Researcher: The target is a PqqD family protein from Bacteroidaceae.

Target sequence: MRVRNDLKLRKIGNKYVLVEVRDSHANLTDVFTLNATAACLWQRMCEGDFTDQELAEWVCERFEVNIDTALGDINRQLNEWKKYNLLVQDK

Starting minibinder: GKPKLRYRPPRPIYPVPAAKLRALRRRHRAKFKKPAGELSEKEWQQFDRIMFEVIFPGGAEEDEDQ

This is the structural model for those sequences.
């Protein structure tokens, strides 16, 4: 599982936006807002393929959260990103 | 060492409303006169300020959780 590579994450002050840039003729097709935790997940997911368990463990190393809570939140977040077609699912 | 960060659950991603997206496209084209995929990092930093003004009117500093 991985994220699309035609999206650009921008940190603006303490806010995060994800900008869709489709091609060389791209006007901005979509812009999304994220919180800091979602942005951290997005950046980790850009580094390569991952599992929800690997992401949950990664979050627990950086944030004060237990593994069960992190895993549940990550599964919910990944479902949301799939809803907006932001992920490339490996088969 | 570095302590762990305070955890806030990831929030659902929200698309920017269409009116704001149109404003961003207009200002992008007027300022850079080239497609977004061709912006340098310096140009992206300039556009970041524009995105902030359009997406978060009233300033992000008021939304900072302190």
């Amino acid at each position: 599982m991985r994220v699309r590579n035609d999206l650009k994450l921008r940190k603006i002050g303490n806010k995060y936006v994800l900008v869709e840039v489709r091609d060389s003729h791209a006007n901005l097709t979509d812009v999304f807002t994220l919180n800091a935790t979602a942005a951290c997940l997005w950046q980790r997911m850009c580094e390569g393929d991952f599992t929800d368990q690997e992401l949950a463990e990664w979050v627990c190393e950086r944030f004060e959260v237990n593994i069960d809570t992190a895993l549940g939140d990550i599964n919910r977040q990944l479902n949301e990103w799939k809803k907006y077609n932001l992920l490339v699912q490996d088969k | 060492g570095k302590p762990k960060l305070r955890y806030r659950p990831p929030r659902p991603i929200y698309p920017v409303p269409a009116a704001k997206l149109r404003a961003l496209r207009r200002r992008h084209r007027a300022k850079f006169k080239k497609p977004a995929g061709e912006l340098s990092e310096k140009e992206w930093q300039q556009f970041d300020r524009i995105m902030f003004e359009v997406i978060f009117p009233g300033g992000a500093e008021e939304d900072e959780d302190q």

Modeller: All structures here are predicted, and the binding outcomes are computed from them, not measured.

Researcher: What does P12K/D65S do to the binder?

Modeller: Predicted affinity is about the same, so the parent sequence stays. In the binder's loop, P12 only grazes target T33, Q77 and E80, while K12 rests against E80 without forming a salt bridge. Binder position 65 has no lasting contact either way.

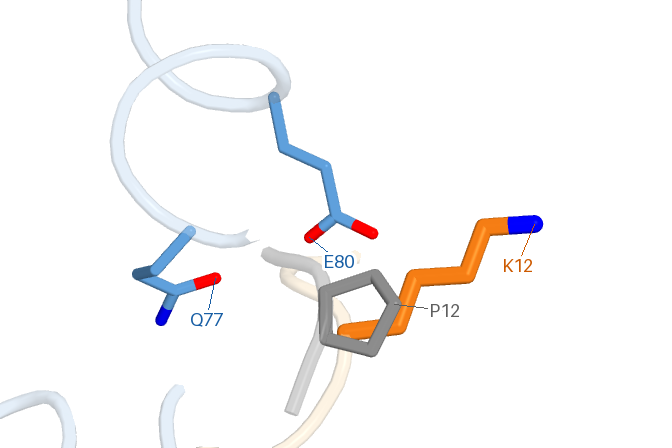
P12K is shown with the old side chain in gray, the new one in orange, and target Q77 and E80 in blue. Here and below, any dashes link polar atoms that lie close in one sampled model; the discussion ignores those that don't recur across predictions.

Researcher: What about L5K/Q45K?

Modeller: The predicted effect is neutral, and neither change is kept. Binder loop residue 5 still lies against target F63 and hydrogen-bonds to R62 and E64 backbone to backbone, which lysine can do as well as leucine. Position 45, in binder helix 2, only skims target R10 in both forms.

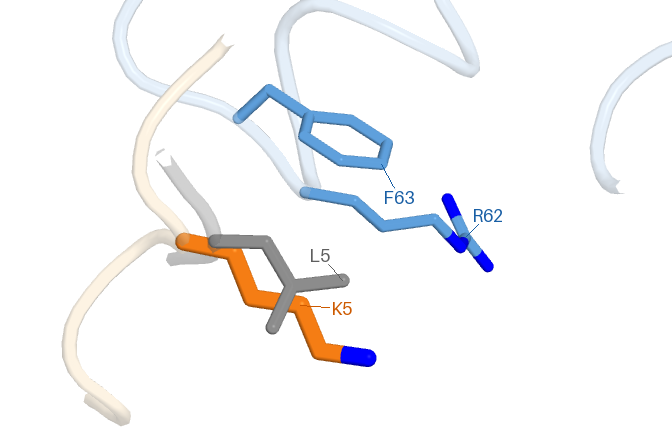
L5K is shown beside target R62 and F63.

Researcher: And R8L?

Modeller: Predicted binding holds steady, leaving the parent sequence as it is. This loop residue bonds to target T37 through its backbone, which probably explains why its charge is dispensable.

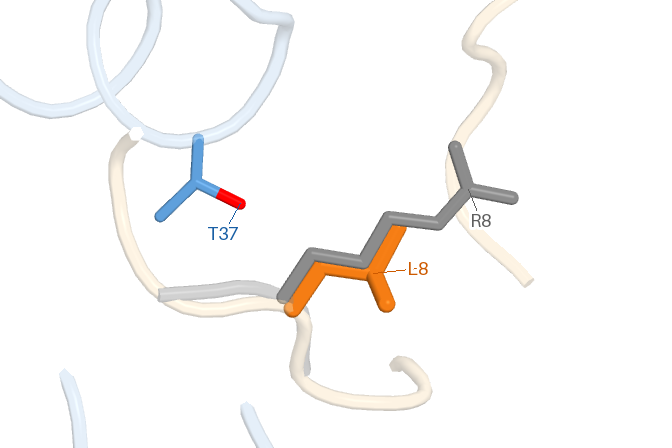
R8L appears with target T37.

Researcher: How does P15L fare?

Modeller: It is expected to leave affinity much the same and is not adopted. The loop proline sits against target F32 and Y84. Leucine keeps F32 and trades Y84 for D30, apparently an even exchange.

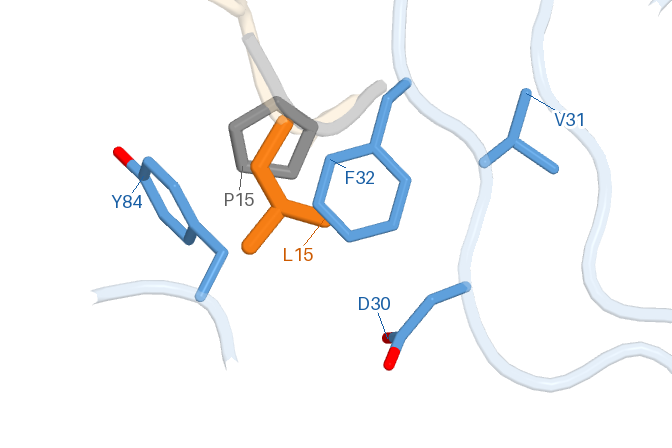
P15L is drawn with target D30, V31, F32 and Y84.

Researcher: What happens with Y14R?

Modeller: Predicted affinity increases, and this mutant becomes the parent sequence. Both residues make the same backbone hydrogen bond from the loop to target T33, so direct contacts don't explain the gain. Nearby, binder P12 now settles against target E80, which may reflect a shift in the loop.

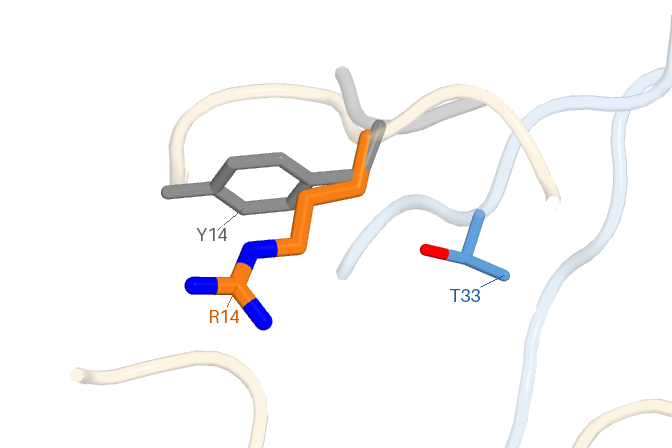
Y14R is shown next to target T33.

Researcher: What does W44D do?

Modeller: This mutant is predicted to bind worse, so the tryptophan stays. From binder helix 2, it covers target K8, R10, V19 and V21, whereas aspartate hardly reaches R10. A broad ring suits valines and the aliphatic stems of lysine and arginine, and a complementary charge seems unable to replace it. Binder L21, R25 and P35 also lose contacts with target D30, T29 and S24, respectively.

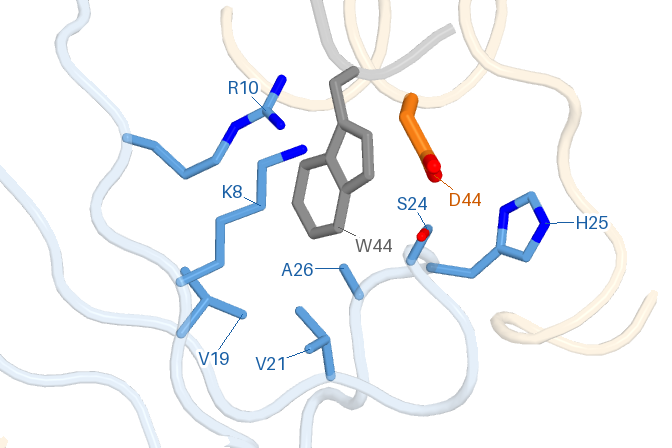
W44D appears with target residues including K8, R10, V19 and V21.

Researcher: And F52S, in the same helix?

Modeller: Predicted affinity is essentially unchanged, and the parent sequence stands. Phenylalanine leans on target I12 and K15, while serine only brushes I12, and binder L21 loses target D30. That packing appears to contribute little.

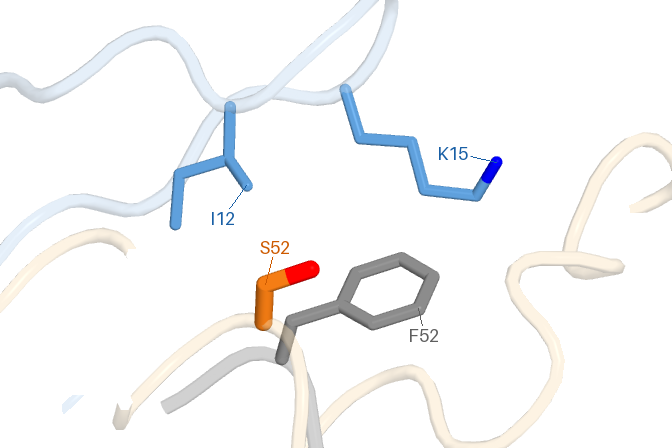
F52S is drawn beside target I12 and K15.

Researcher: How about L21R, in helix 1?

Modeller: It is predicted to bind about equally well and is not carried forward here. Arginine retains leucine's contacts with target D30 and V31 and adds a hydrogen bond to the T29 backbone. However, binder R25 loses its own bond to that residue and binder W44 loses target V19, possibly cancelling any benefit.

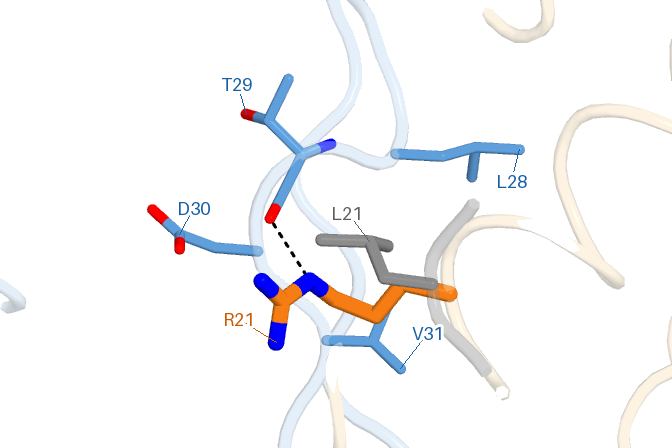
L21R is shown with target L28, T29, D30 and V31.

Researcher: What comes of L24T/W44D?

Modeller: The predicted effect is negative, so both are dropped. In binder helix 1, T24 meets target L28 more closely than leucine does, but binder D44 gives up the whole tryptophan patch. New contacts from binder F52 to target R10, K11 and V17 don't make up for it. W44D is unfavorable alone and is the likely cause, leaving the effect of L24T unknown.

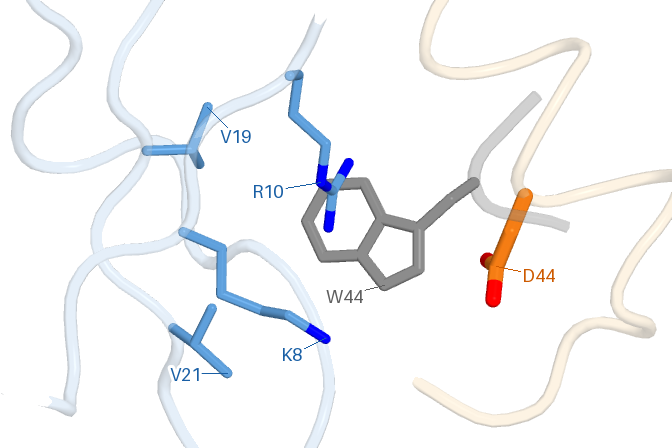
W44D is drawn with target K8, R10, V19 and V21.

Researcher: What about I13P?

Modeller: It is expected to enhance affinity and joins the parent sequence. Both loop residues nestle against target F32, W81 and Y84. Proline exchanges target L34 for L86 and loses a backbone hydrogen bond to E80, while binder L21 gains target L28. Proline stacks well on aromatic rings and restricts the backbone, and either property could outweigh the lost bond.

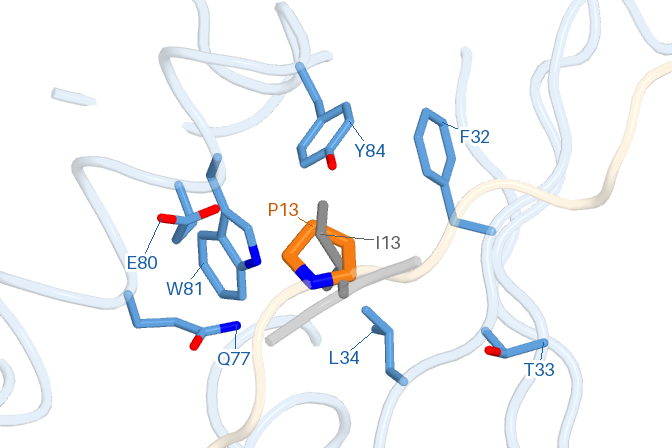
I13P appears among target residues including F32, L34, E80, W81 and Y84.

Researcher: How does F47A/D48W compare?

Modeller: Predicted affinity decreases, and neither helix 2 change is kept. Alanine loses phenylalanine's contact with target L28. Tryptophan spreads over target K8, L9, R10, V17 and V19, but sacrifices aspartate's salt bridge to R10 and contact with I12. Binder E41 and W44 also let go of target R10. Disrupting the network around that arginine plausibly hurts, though the two changes can't be separated.

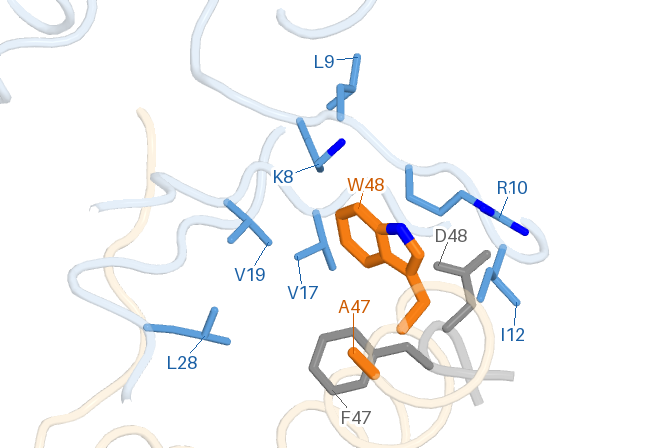
F47A/D48W is shown with target K8, L9, R10, I12, V17, V19 and L28.

Researcher: And P10V/I55L?

Modeller: The pair is expected to reduce affinity, so the parent sequence stays. In the loop, valine keeps proline's contacts with target T37, A38, L41 and Q77 but loses D73. It gains a backbone bond to target Q77 as binder R11 loses one. Position 55 in binder helix 2 touches target V17 either way. Losing proline's rigidity may matter, but neither change is tested alone.

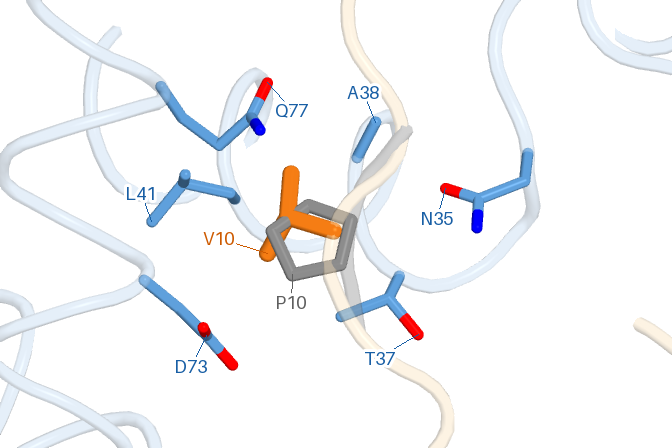
P10V is drawn with target N35, T37, A38, L41, D73 and Q77.

Researcher: What does L21R/A36I do?

Modeller: This mutant is predicted to bind better, and both changes enter the parent sequence. In the loop between the binder's helices, alanine touches target V21 and bonds through its backbone to N27. Isoleucine loses that bond but lies against target V21, N27 and L28. Binder R21 keeps target V31 and swaps L28 for a bond to the T29 backbone, while binder H28 also leaves target L28. Since L21R is neutral in an earlier background, isoleucine's larger hydrophobic surface is the likelier contributor, although the two may cooperate.

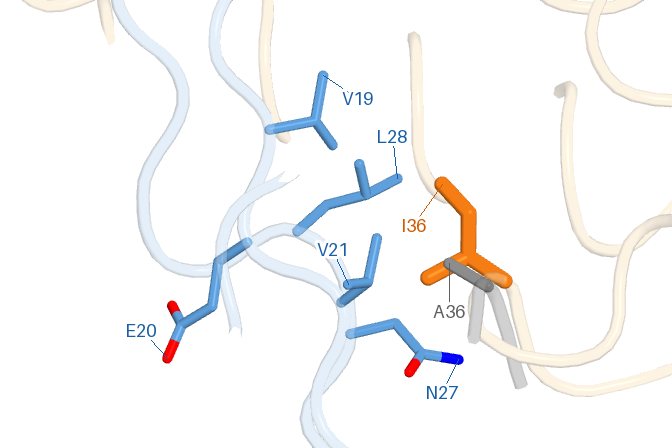
A36I appears with target V19, E20, V21, N27 and L28.

Researcher: What is the effect of Y7M?

Modeller: Predicted affinity decreases, so tyrosine is retained. Both loop residues fit against target V59, F63 and V65, but only tyrosine also contacts and hydrogen-bonds to D73. The site seems to favor a ring with a polar tip over a flexible hydrophobic chain.

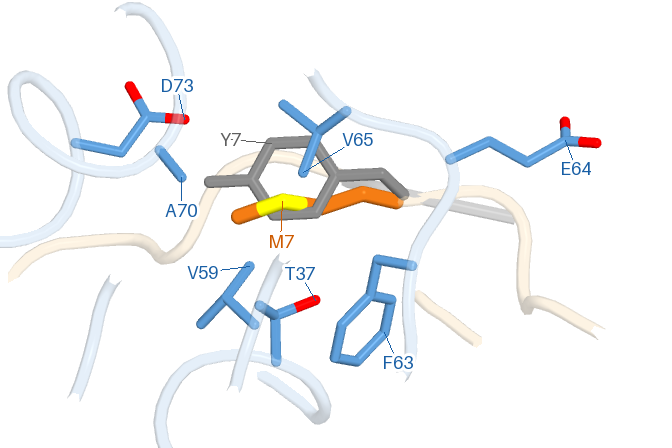
Y7M is shown with target residues including V59, F63, V65 and D73.

Researcher: How about R14S?

Modeller: The predicted effect is neutral, and arginine stays. Serine preserves the backbone bond to target T33. This suggests that the gain from Y14R owes more to removing tyrosine than to adding a positive charge.

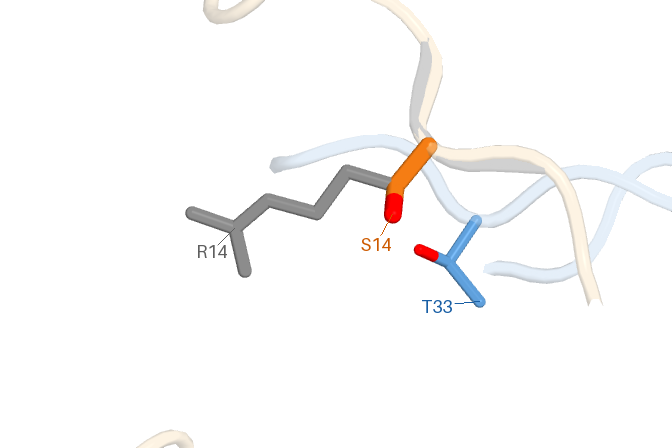
R14S is drawn beside target T33.

Researcher: And K2P/R11K?

Modeller: The predicted effect is positive, making this the parent sequence. Binder position 2 has no stable contact before or after. Binder K11, like arginine, rests on target N35 and bonds through its backbone to N35 and Q77. The contacts don't explain the gain, and neither loop change can be credited alone.

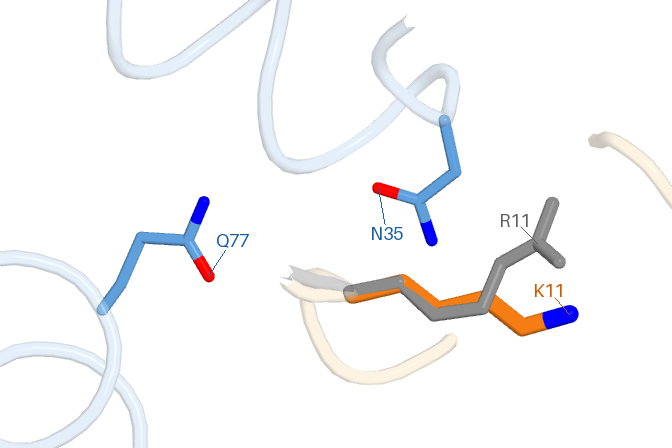
R11K appears with target N35 and Q77.

Researcher: What happens with R25V/F56Q?

Modeller: It is predicted to bind worse and is set aside. In binder helix 1, valine loses arginine's contact with target L28. In the loop after helix 2, phenylalanine covers target K15, V17 and T33, whereas glutamine scarcely meets K15. Binder R21, I36 and F47 also lose contacts. Both changes remove packing, so either could be responsible.

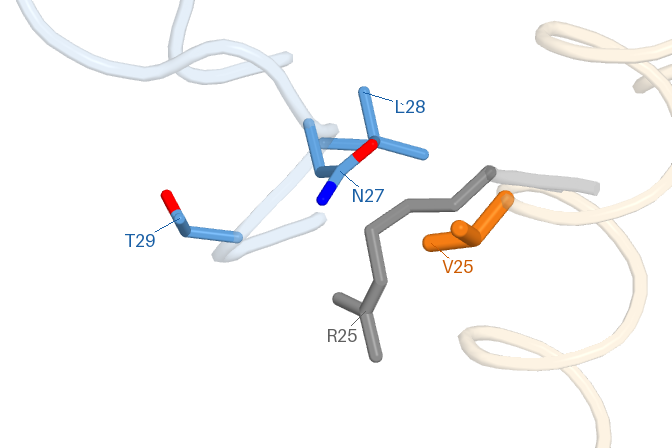
R25V is shown with target N27, L28 and T29.

Researcher: Which design ranks highest overall?

Modeller: The one carrying K2P/R11K/I13P/Y14R/L21R/A36I. It is predicted to bind far better than the start, and its interface is modelled with confidence.

Its sequence is: GPPKLRYRPPKPPRPVPAAKRRALRRRHRAKFKKPIGELSEKEWQQFDRIMFEVIFPGGAEEDEDQ

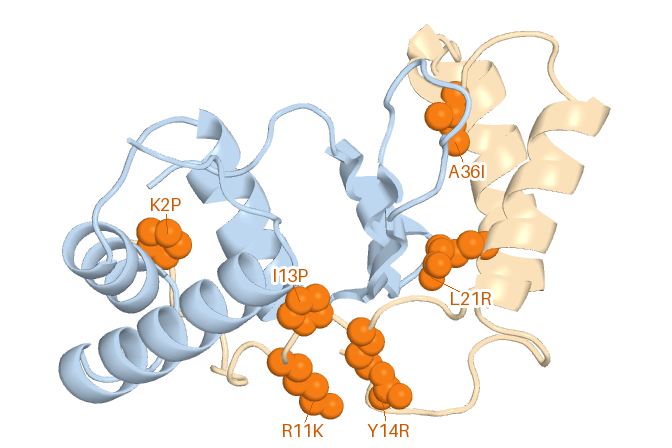
The whole complex is shown with the target in pale blue, the binder in pale orange, and side chains that differ from the start as orange spheres.

Researcher: What does this target want from a binder?

Modeller: The predictions favor an extended loop held by backbone hydrogen bonds to target V31, T33, N35, T37, R62 and E64. Along it, they prefer tyrosine at binder position 7, spanning a hydrophobic patch and target D73, and proline at 13, against the target's aromatic cluster. Proline probably suits binder position 10 too, and arginine or serine is preferable to tyrosine at 14.

Elsewhere, they favor binder W44 across target K8, R10, V19 and V21. Paired changes give less certain support for a larger hydrophobic residue at binder position 36, an acid at 48 facing target R10, and the packing of binder R25, F47 and F56. Binder positions 5, 8, 12, 15, 45, 52 and 65 tolerate the substitutions tried.

For predicted affinity, the things to avoid are a small acid at binder position 44, methionine in place of tyrosine at 7, and probably any change that breaks the salt bridges to target R10 or strips the packing from target L28 and V17.